The nanobody in this account covers a mixed patch of its target, the DUF3870 domain-containing protein from Bacillota. One side of the patch is a helix lined with glutamates. Beside it lies the end of a second helix and the loop that follows, which offers a lysine, a glycine and a tyrosine. The rest is a greasy strand carrying valine and isoleucine, with a loop tyrosine and the chain's first methionine close by. Every structure and every change in binding described here was computed, the latter from how a structure prediction model rated each variant's interface; nothing was measured.

The target sequence: MKTLIVAGHARLPGGMAAKSLYETITITAEVDRKYGVIIEASCTLATEHARTYFSSLLKGYSLQDGLEEPLEEIRTRYLGKAGNALESALKDLYKQYQQVNS

The starting nanobody: QVQLVESGGGLVQAGDSLRLSCAASGRISRIHLYGWFRQAPGKERERVASIITRGGETDYADSVKGRFTISRDNAKRTLYLQMNTLKPEDTAVYYCAAGILYEFDYWGQGTQVTVSS

In silico complex, binder last:
């Protein structure tokens, strides 16, 4: 199975711990080439627990189906201050995915 | 977050057919793989059949090829196992399973199938 990495970025809100180390939040997703299914994901949240949990929210979704359900997972399951930035970064990631596959 | 409930098991005679159903509920849109497993007393659980949600590719254990057919109905969120030409060796508890990626993460409670000679 062949995979590729897609990345997206967004600005972090002021005053957050992640912002003190980074100015942007980054999401990376490893997706299979044929169906766009997210095999693994990560992000620049400050704790490994948060990064691991974030990956668990996205695994299995296909970028070919759009972002409605992945965004809902973030909204309902991640209640940290970086939530809006994660959503924006995922939307940016999707735009990059669409450019590569169009 | 995914629930699976099997039905359709029972007692049949060798040569009969039986269709198992599995109702899936919850957040099933991220499920990549569905399967049927079985476990006879004193034996390890074995995969009987599987189907990939995208593309519909199927795979079968050698012992059931040509006799069993896995299928799904997305509108009804139901997985089926059509079992034809049943043999006493097919006697087992049959489990519906679902996986997000390459492993089966969710399991039903199982349904008994007994095939008498």
């Amino acid at each position: 199975m062949k995979t590729l990495i897609v990345a997206g970025h967004a600005r972090l809100p002021g005053g957050m711990a992640a912002k003190s180390l980074y100015e942007t939040i980054t999401i990376t997703a490893e997706v299979d080439r044929k169906y766009g299914v997210i095999i693994e994901a990560s992000c620049t949240l400050a704790t490994e627990h948060a990064r691991t949990y974030f990956s668990s929210l996205l695994k299995g979704y296909s970028l070919q189906d759009g972002l409605e359900e992945p965004l809902e997972e973030i909204r309902t399951r991640y209640l940290g201050k970086a939530g809006n930035a994660l959503e924006s970064a995922l939307k940016d990631l999707y735009k990059q995915y669409q450019q590569v596959n169009s | 977050q995914v629930q699976l409930v099997e039905s359709g098991g029972g007692l049949v005679q060798a040569g009969d057919s039986l269709r198992l159903s599995c109702a899936a509920s919850g957040r099933i849109s991220r499920i990549h793989l569905y399967g049927w497993f079985r476990q006879a007393p004193g034996k390890e659980r074995e995969r009987v059949a599987s189907i990939i949600t995208r593309g519909g590719e199927t795979d079968y254990a050698d012992s059931v090829k040509g006799r069993f057919t896995i299928s799904r109905d997305n509108a009804k969120r139901t997985l089926y196992l059509q079992m034809n030409t049943l043999k006493p060796e097919d006697t087992a508890v049959y489990y519906c399973a679902a996986g997000i990626l390459y492993e089966f993460d969710y399991w039903g409670q199982g349904t008994q199938v007994t095939v008498s000679s």

Residues are counted sequentially along each chain, not by an antibody scheme. In the starting model, three binder loops shared the work. In CDR1, R27 formed a salt bridge with target E73, S29 hydrogen-bonded to E69, and R30 reached the backbone of S56 and K59. In CDR2, R54 lay on Y35 and paired with D65. In CDR3, I100, L101 and Y102 covered K59, I39 and M1. This design was the first reference.

The first trial was R30E, in CDR1. Binding of the binder after this mutation was predicted to be far worse than that of the reference, which therefore stayed. R30 had hydrogen-bonded to the backbone of S56 and K59 and rested against G60 and Y61. With E30 the model could not settle on a binding pose. The likely reason is charge: the mutation put an acid close to the target's glutamate-lined helix.

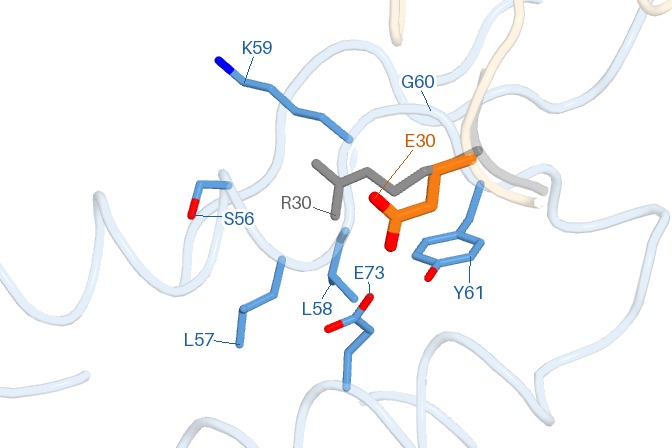
R30E in close-up, with the variant laid onto the earlier design's pose: old side chain gray, new one orange, and target residues including S56, K59, G60, Y61 and E73 blue. Each close-up shows one of several predicted models, with close polar atoms joined by dashes; a bond that most other predictions lack is treated as absent in the text.

Next came R27L, also in CDR1. Applied to the reference, it was predicted to disfavor binding, and it was not carried forward. R27 had packed against E73 and formed a salt bridge with it, though it also sat near the like-charged R77 of the target. The model gave no trustworthy placement for L27. Leucine carries no charge, so it could not replace the salt bridge, which probably mattered here.

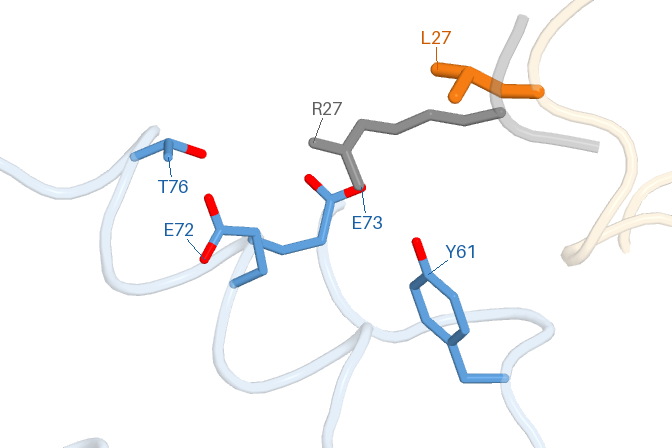
Close-up of R27L beside target residues Y61, E72, E73 and T76.

The third trial combined R54L/L101I/D105W, one mutation in CDR2 and two in CDR3. With all three, this binder was predicted to grip the target better, and it became the reference. L54 gave up the salt bridge with D65 but still lay on Y35. I101 moved onto D32, V37 and I39, and W105 covered K59, where D105 had made no steady contact. Elsewhere, binder H32 gained a hydrogen bond to the backbone of G60, I52 met Y35, and E57 paired with K34. More apolar surface against the strand and loop may explain the gain, but the trial could not say which mutation earned it.

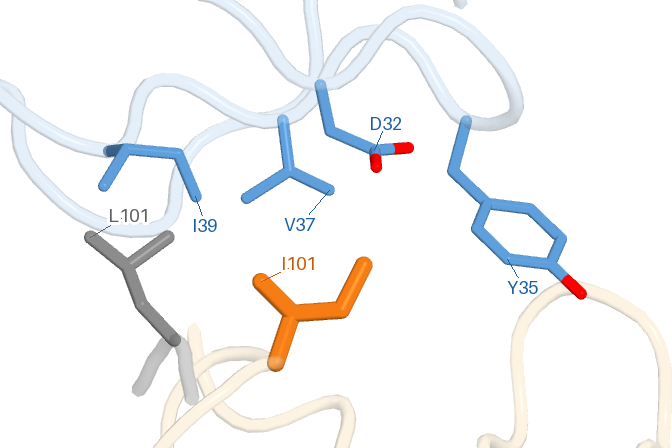
Close-up of L101I, with the old binder laid onto the new pose, near target residues D32, Y35, V37 and I39.

I100Q followed, in CDR3. In our computational screen it was predicted to weaken binding, so the reference was kept. I100 had been packing on G60; Q100 touched both G60 and V37, and L54 picked up S62. The contacts alone, then, do not account for the loss. One possible reason is that a polar amide is a poor partner for an apolar valine.

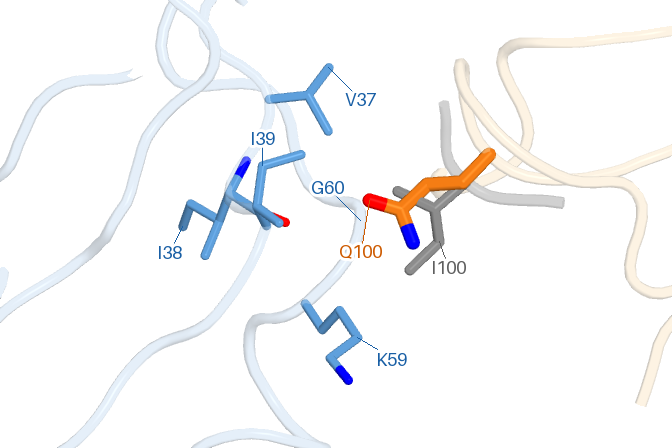
Close-up of I100Q with target residues V37, I38, I39, K59 and G60.

The fifth trial was L54P, in CDR2. The entry for this mutation lists its predicted effect on binding as strongly unfavorable, and the reference did not change. L54 had packed on Y35. P54 still did, and its backbone even gained a hydrogen bond to the same tyrosine. Nothing in these contacts explains so large a drop; proline's rigid ring may have suited this stretch of CDR2 badly.

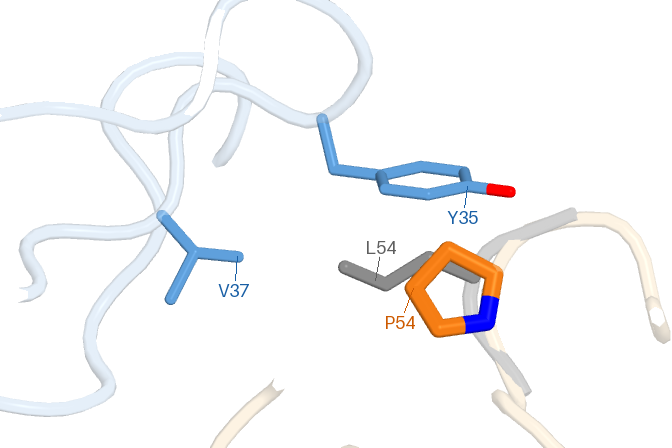
Close-up of L54P against target residues Y35 and V37.

I100P returned to CDR3. Binding of the binder after this mutation was predicted to be better than that of the reference, and P100 was carried forward. The contacts do not show why: I100 had packed on G60, whereas P100 only grazed it. Proline does restrict the backbone, so a stiffer loop is one possible explanation, but no more than that.

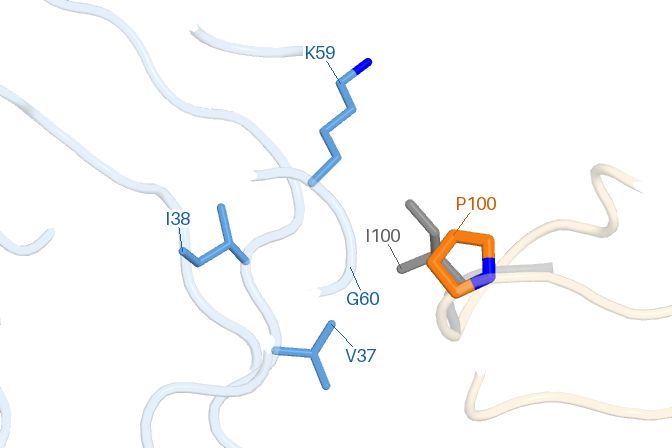
Close-up of I100P near target residues V37, I38, K59 and G60.

The seventh trial, R30W/I101M/Y102V, changed CDR1 once and CDR3 twice. Applied to the reference, the set was predicted to disfavor binding strongly, and it was dropped. R30 had been hydrogen-bonded to the backbone of S56, L57 and K59. I101 had covered D32, Y35 and V37, while Y102 packed on M1, D32 and I39 and hydrogen-bonded to D32. No reliable pose emerged for the triple variant. Tryptophan has no positive charge and valine has no hydroxyl, so polar contacts were probably lost, but the three effects cannot be separated.

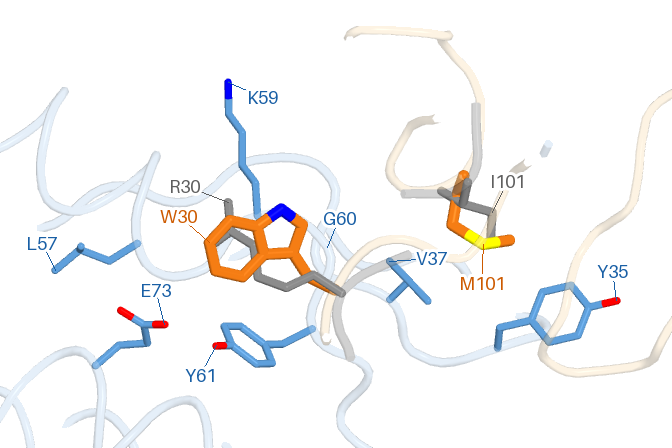
Close-up of R30W and I101M, with target residues including Y35, V37, K59, G60, Y61 and E73.

L54V was a single mutation in CDR2. With it, this binder was predicted to grip the target far worse, and L54 was retained. V54 still packed on Y35, as L54 had, though I101 lost its contact with D32. Valine is shorter than leucine and may have filled the space beside the tyrosine less well, yet the listed contacts hardly account for a fall of this size.

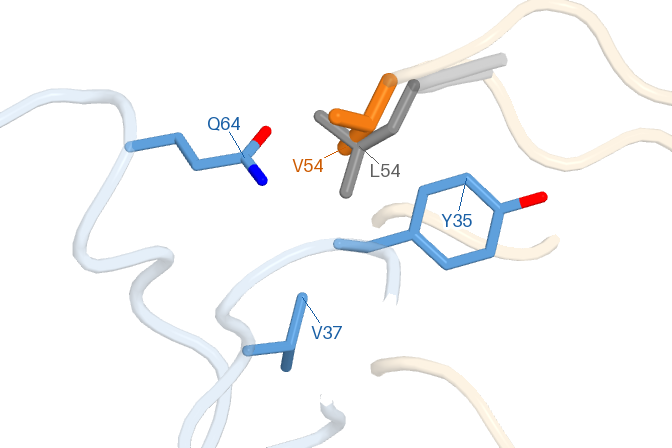
Close-up of L54V with target residues Y35, V37 and Q64.

I101V came next, in CDR3. In our computational screen it was predicted to weaken binding, leaving the reference as it was. I101 had touched D32, Y35 and V37; V101 kept the last two and lost D32. Binder H32 also came away from V37. Valine is smaller than isoleucine by one carbon, and that missing bulk is the simplest explanation.

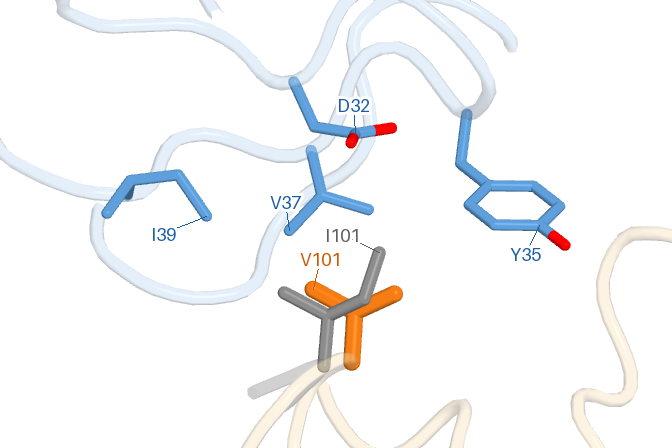
Close-up of I101V among target residues D32, Y35, V37 and I39.

The tenth trial was L54I/E57S/I101L, two mutations in CDR2 and one in CDR3. The entry for the set lists its predicted effect on binding as unfavorable, and none was adopted. I54 packed on Y35 and V37, and L101 on V37 and I39. S57, however, lost E57's salt bridge with K34 and its hydrogen bond to Y35. Around them, R27 switched its salt bridge from E73 to E72, R30 took up E73, and H32 gained G60, while I52 left Y35 and Y102 lost its hydrogen bond to D32. Serine's lack of charge explains the missing K34 pairing, but not how much each mutation contributed to the result.

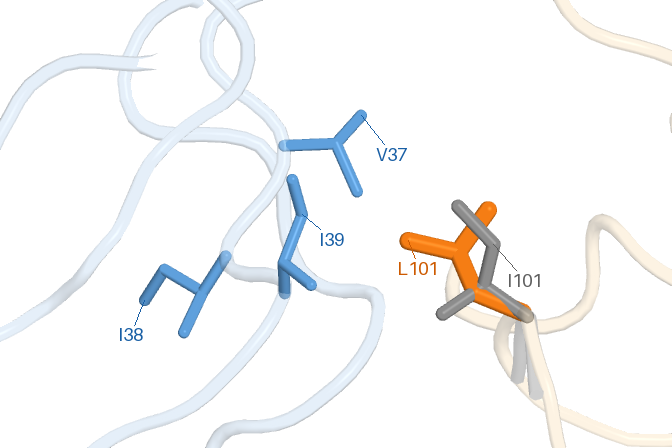
Close-up of I101L, with the old binder laid onto the new pose, near target residues V37, I38 and I39.

The next trial, S29G/L54I/I101V, touched all three loops. Binding of the binder after these mutations was predicted to be worse than that of the reference, which remained in place. S29 had hydrogen-bonded to E69; G29 merely brushed E69 and Y61. I54 kept Y35, while V101 kept Y35 and V37 but lost D32. H32 also left V37, and W105 left K59. Glycine has no side chain to offer E69, a plausible part of the loss, though the trial does not isolate it.

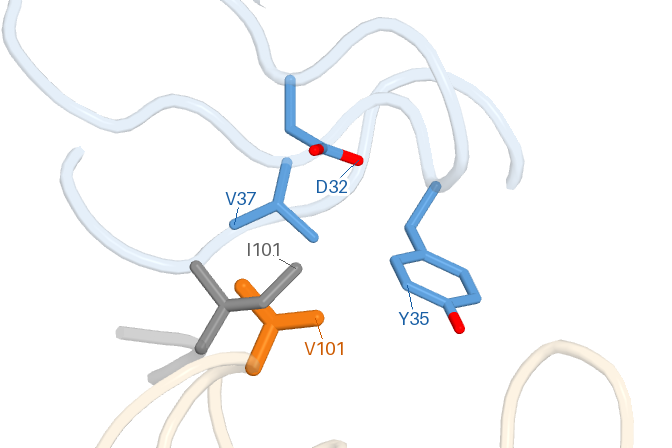
Close-up of I101V with target residues D32, Y35 and V37.

H32Q was a single mutation in CDR1. Applied to the reference, it was predicted to disfavor binding strongly, and H32 stayed. Q32 kept both of histidine's contacts, packing on V37 and hydrogen-bonding to the backbone of G60. The losses appeared elsewhere: R27 gave up its hydrogen bond to Y61 and its salt bridge with E73, and I101 left D32. Glutamine lacks histidine's aromatic ring, which may matter, but the link to those distant losses is unclear.

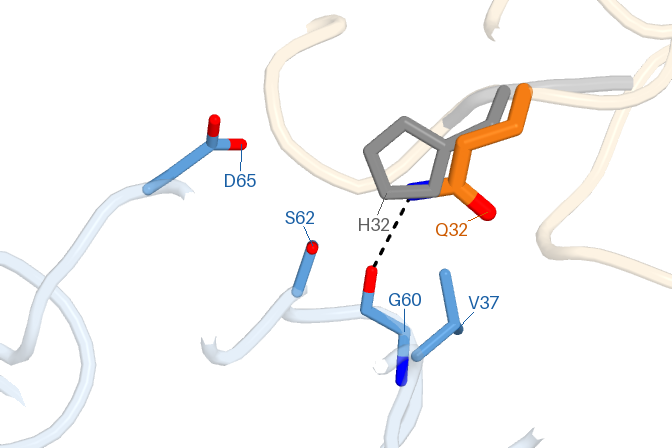
Close-up of H32Q near target residues V37, G60, S62 and D65.

The thirteenth trial was I52Q, in CDR2. With it, this binder was predicted to grip the target better, and Q52 entered the reference. I52 had packed on Y35; Q52 did little more than graze M1. The rearrangement around it was mixed. R30 gained a salt bridge with E73, H32 reached G60 and L54 reached M1, while R27 lost E73 and Y61 and I101 lost D32. The benefit probably came through these neighbors rather than from glutamine's own contact.

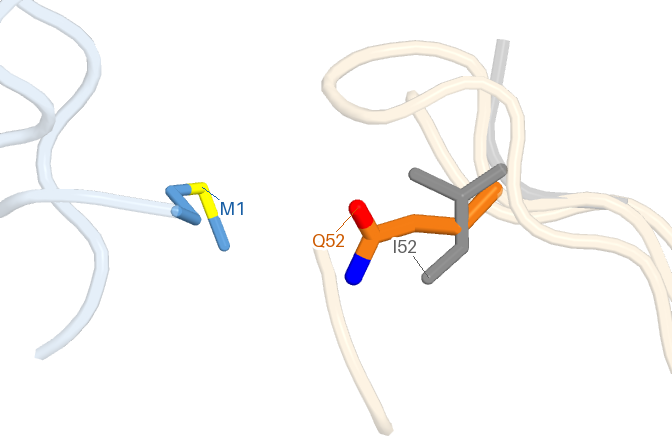
Close-up of I52Q, with the old binder laid onto the new pose, beside target residue M1.

R30K/H32S/P100D then changed CDR1 twice and CDR3 once. In our computational screen the set was predicted to weaken binding greatly, and the reference held. R30 had hydrogen-bonded to the backbone of S56 and K59 and paired with E73, H32 had packed on V37 and G60, and P100 had packed on K59. The model found no dependable pose for the variant. Lysine keeps the positive charge, but serine is much smaller than histidine and loses its ring, a likely though unproven contributor.

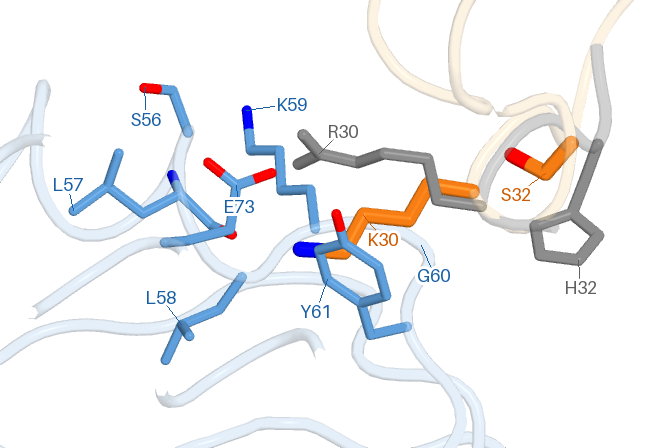
Close-up of R30K and H32S, with the variant laid onto the earlier design's pose, near target residues including S56, K59, G60, Y61 and E73.

The fifteenth trial, R27H/I101L/W105Y, spanned CDR1 and CDR3. The entry for it lists its predicted effect on binding as strongly unfavorable, so nothing was carried forward. R27 had held a salt bridge with E72; H27 only skimmed Y61, E69 and E73. L101 packed on D32, V37 and I39, and Y105 exchanged tryptophan's packing on S56 for a hydrogen bond to K59. R30 lost E73, H32 lost G60 and L54 lost M1, despite gains by G55 and Y102. The weakened charge pairing with the glutamate helix is a reasonable suspect, but not an isolated one.

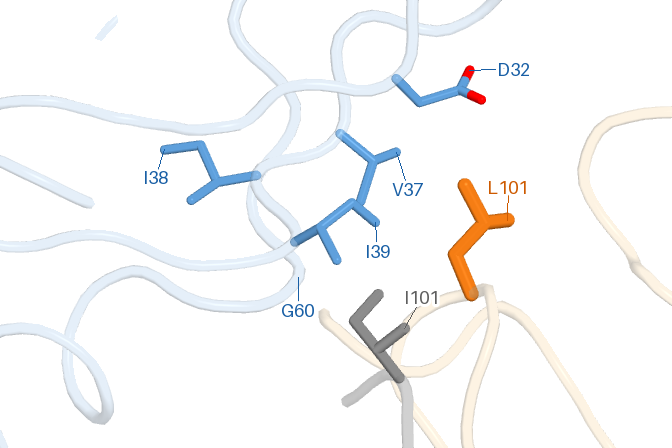
Close-up of I101L among target residues D32, V37, I38, I39 and G60.

E57S was tested alone in CDR2. Binding of the binder after this mutation was predicted to be on par with that of the reference, and E57 was kept. In this reference neither E57 nor S57 made a steady contact with the target, so there was probably little for the mutation to disturb.

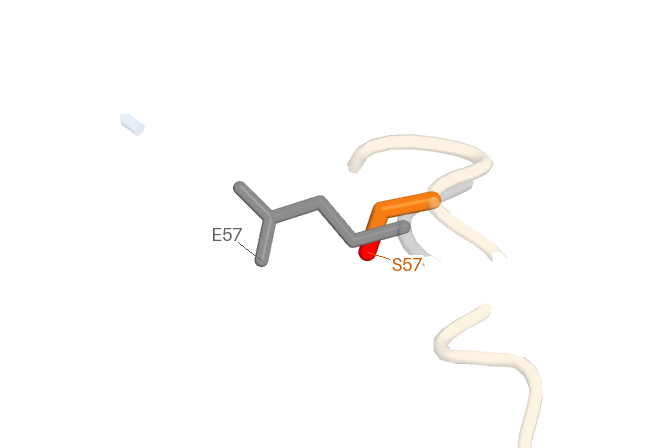
Close-up of E57S, where no target residue lies close enough to be drawn.

The last trial was Q52L/E103F/W105R, one mutation in CDR2 and two in CDR3. Applied to the reference, the set was predicted to disfavor binding strongly, and it was rejected. E103 had formed a salt bridge with K59, W105 had packed on S56, and Q52 had brushed M1. The variant yielded no convincing pose. Phenylalanine cannot replace a glutamate's charge opposite lysine, which may be part of the reason, but the three mutations were not separated.

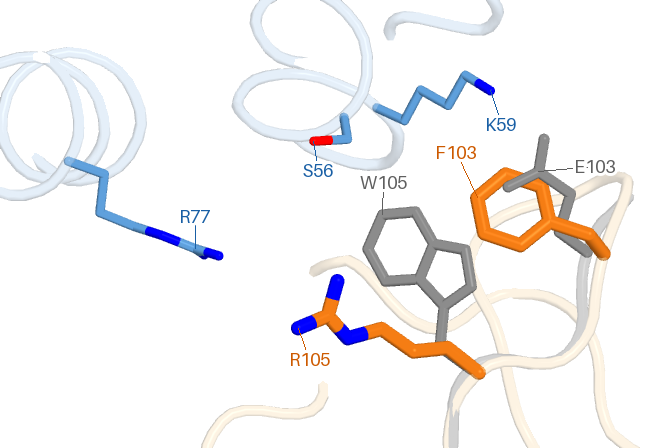
Close-up of W105R and E103F, with the variant laid onto the earlier design's pose, near target residues S56, K59 and R77.

The reference after I52Q was thus the best design overall, predicted to bind far better than the starting nanobody. It differs from the start by I52Q, R54L, I100P, L101I and D105W.

The final nanobody: QVQLVESGGGLVQAGDSLRLSCAASGRISRIHLYGWFRQAPGKERERVASIQTLGGETDYADSVKGRFTISRDNAKRTLYLQMNTLKPEDTAVYYCAAGPIYEFWYWGQGTQVTVSS

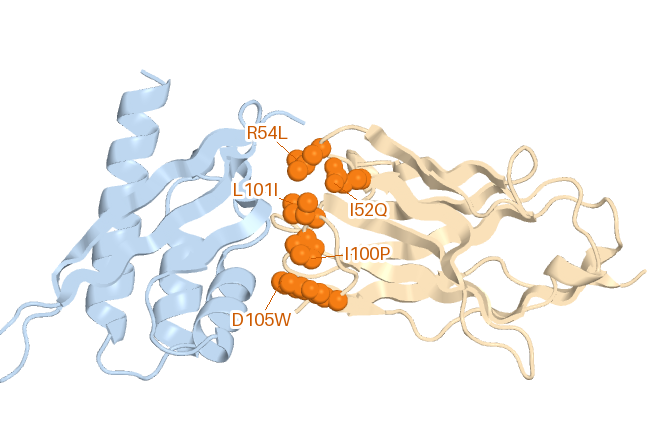
The whole final complex, with the target pale blue, the binder pale orange and the side chains that differ from the start shown as orange spheres.

What this target wants, as far as the predictions go, begins with positive charge in CDR1. They favor arginine at 27 and 30, facing E72 and E73, with R30 also holding the backbone of S56 and K59. An acid at 30 or leucine at 27 should be avoided; lysine or tryptophan at 30 and histidine at 27 fared badly only in combinations. Histidine is favored over glutamine at 32, beside V37 and G60. S29 offers E69 a hydrogen bond, though its loss was never tested alone.

Against Y35, V37 and M1, the predictions favor leucine at 54 over valine or proline, and isoleucine at 101 over valine. Isoleucine at 54 and leucine or methionine at 101 appeared only in losing combinations once that reference was in place. Position 52 favored glutamine over isoleucine, and position 100 proline over isoleucine, which in turn beat glutamine; neither preference is well explained by direct contacts. W105 beside S56 and E103 opposite K59 look worth keeping, but the evidence there comes from grouped mutations. Position 57 seems free to vary between glutamate and serine in the final setting. The broader lesson is to match charge along the glutamate helix, fit apolar side chains closely to the strand and Y35, and remember that keeping a contact does not guarantee keeping the predicted binding.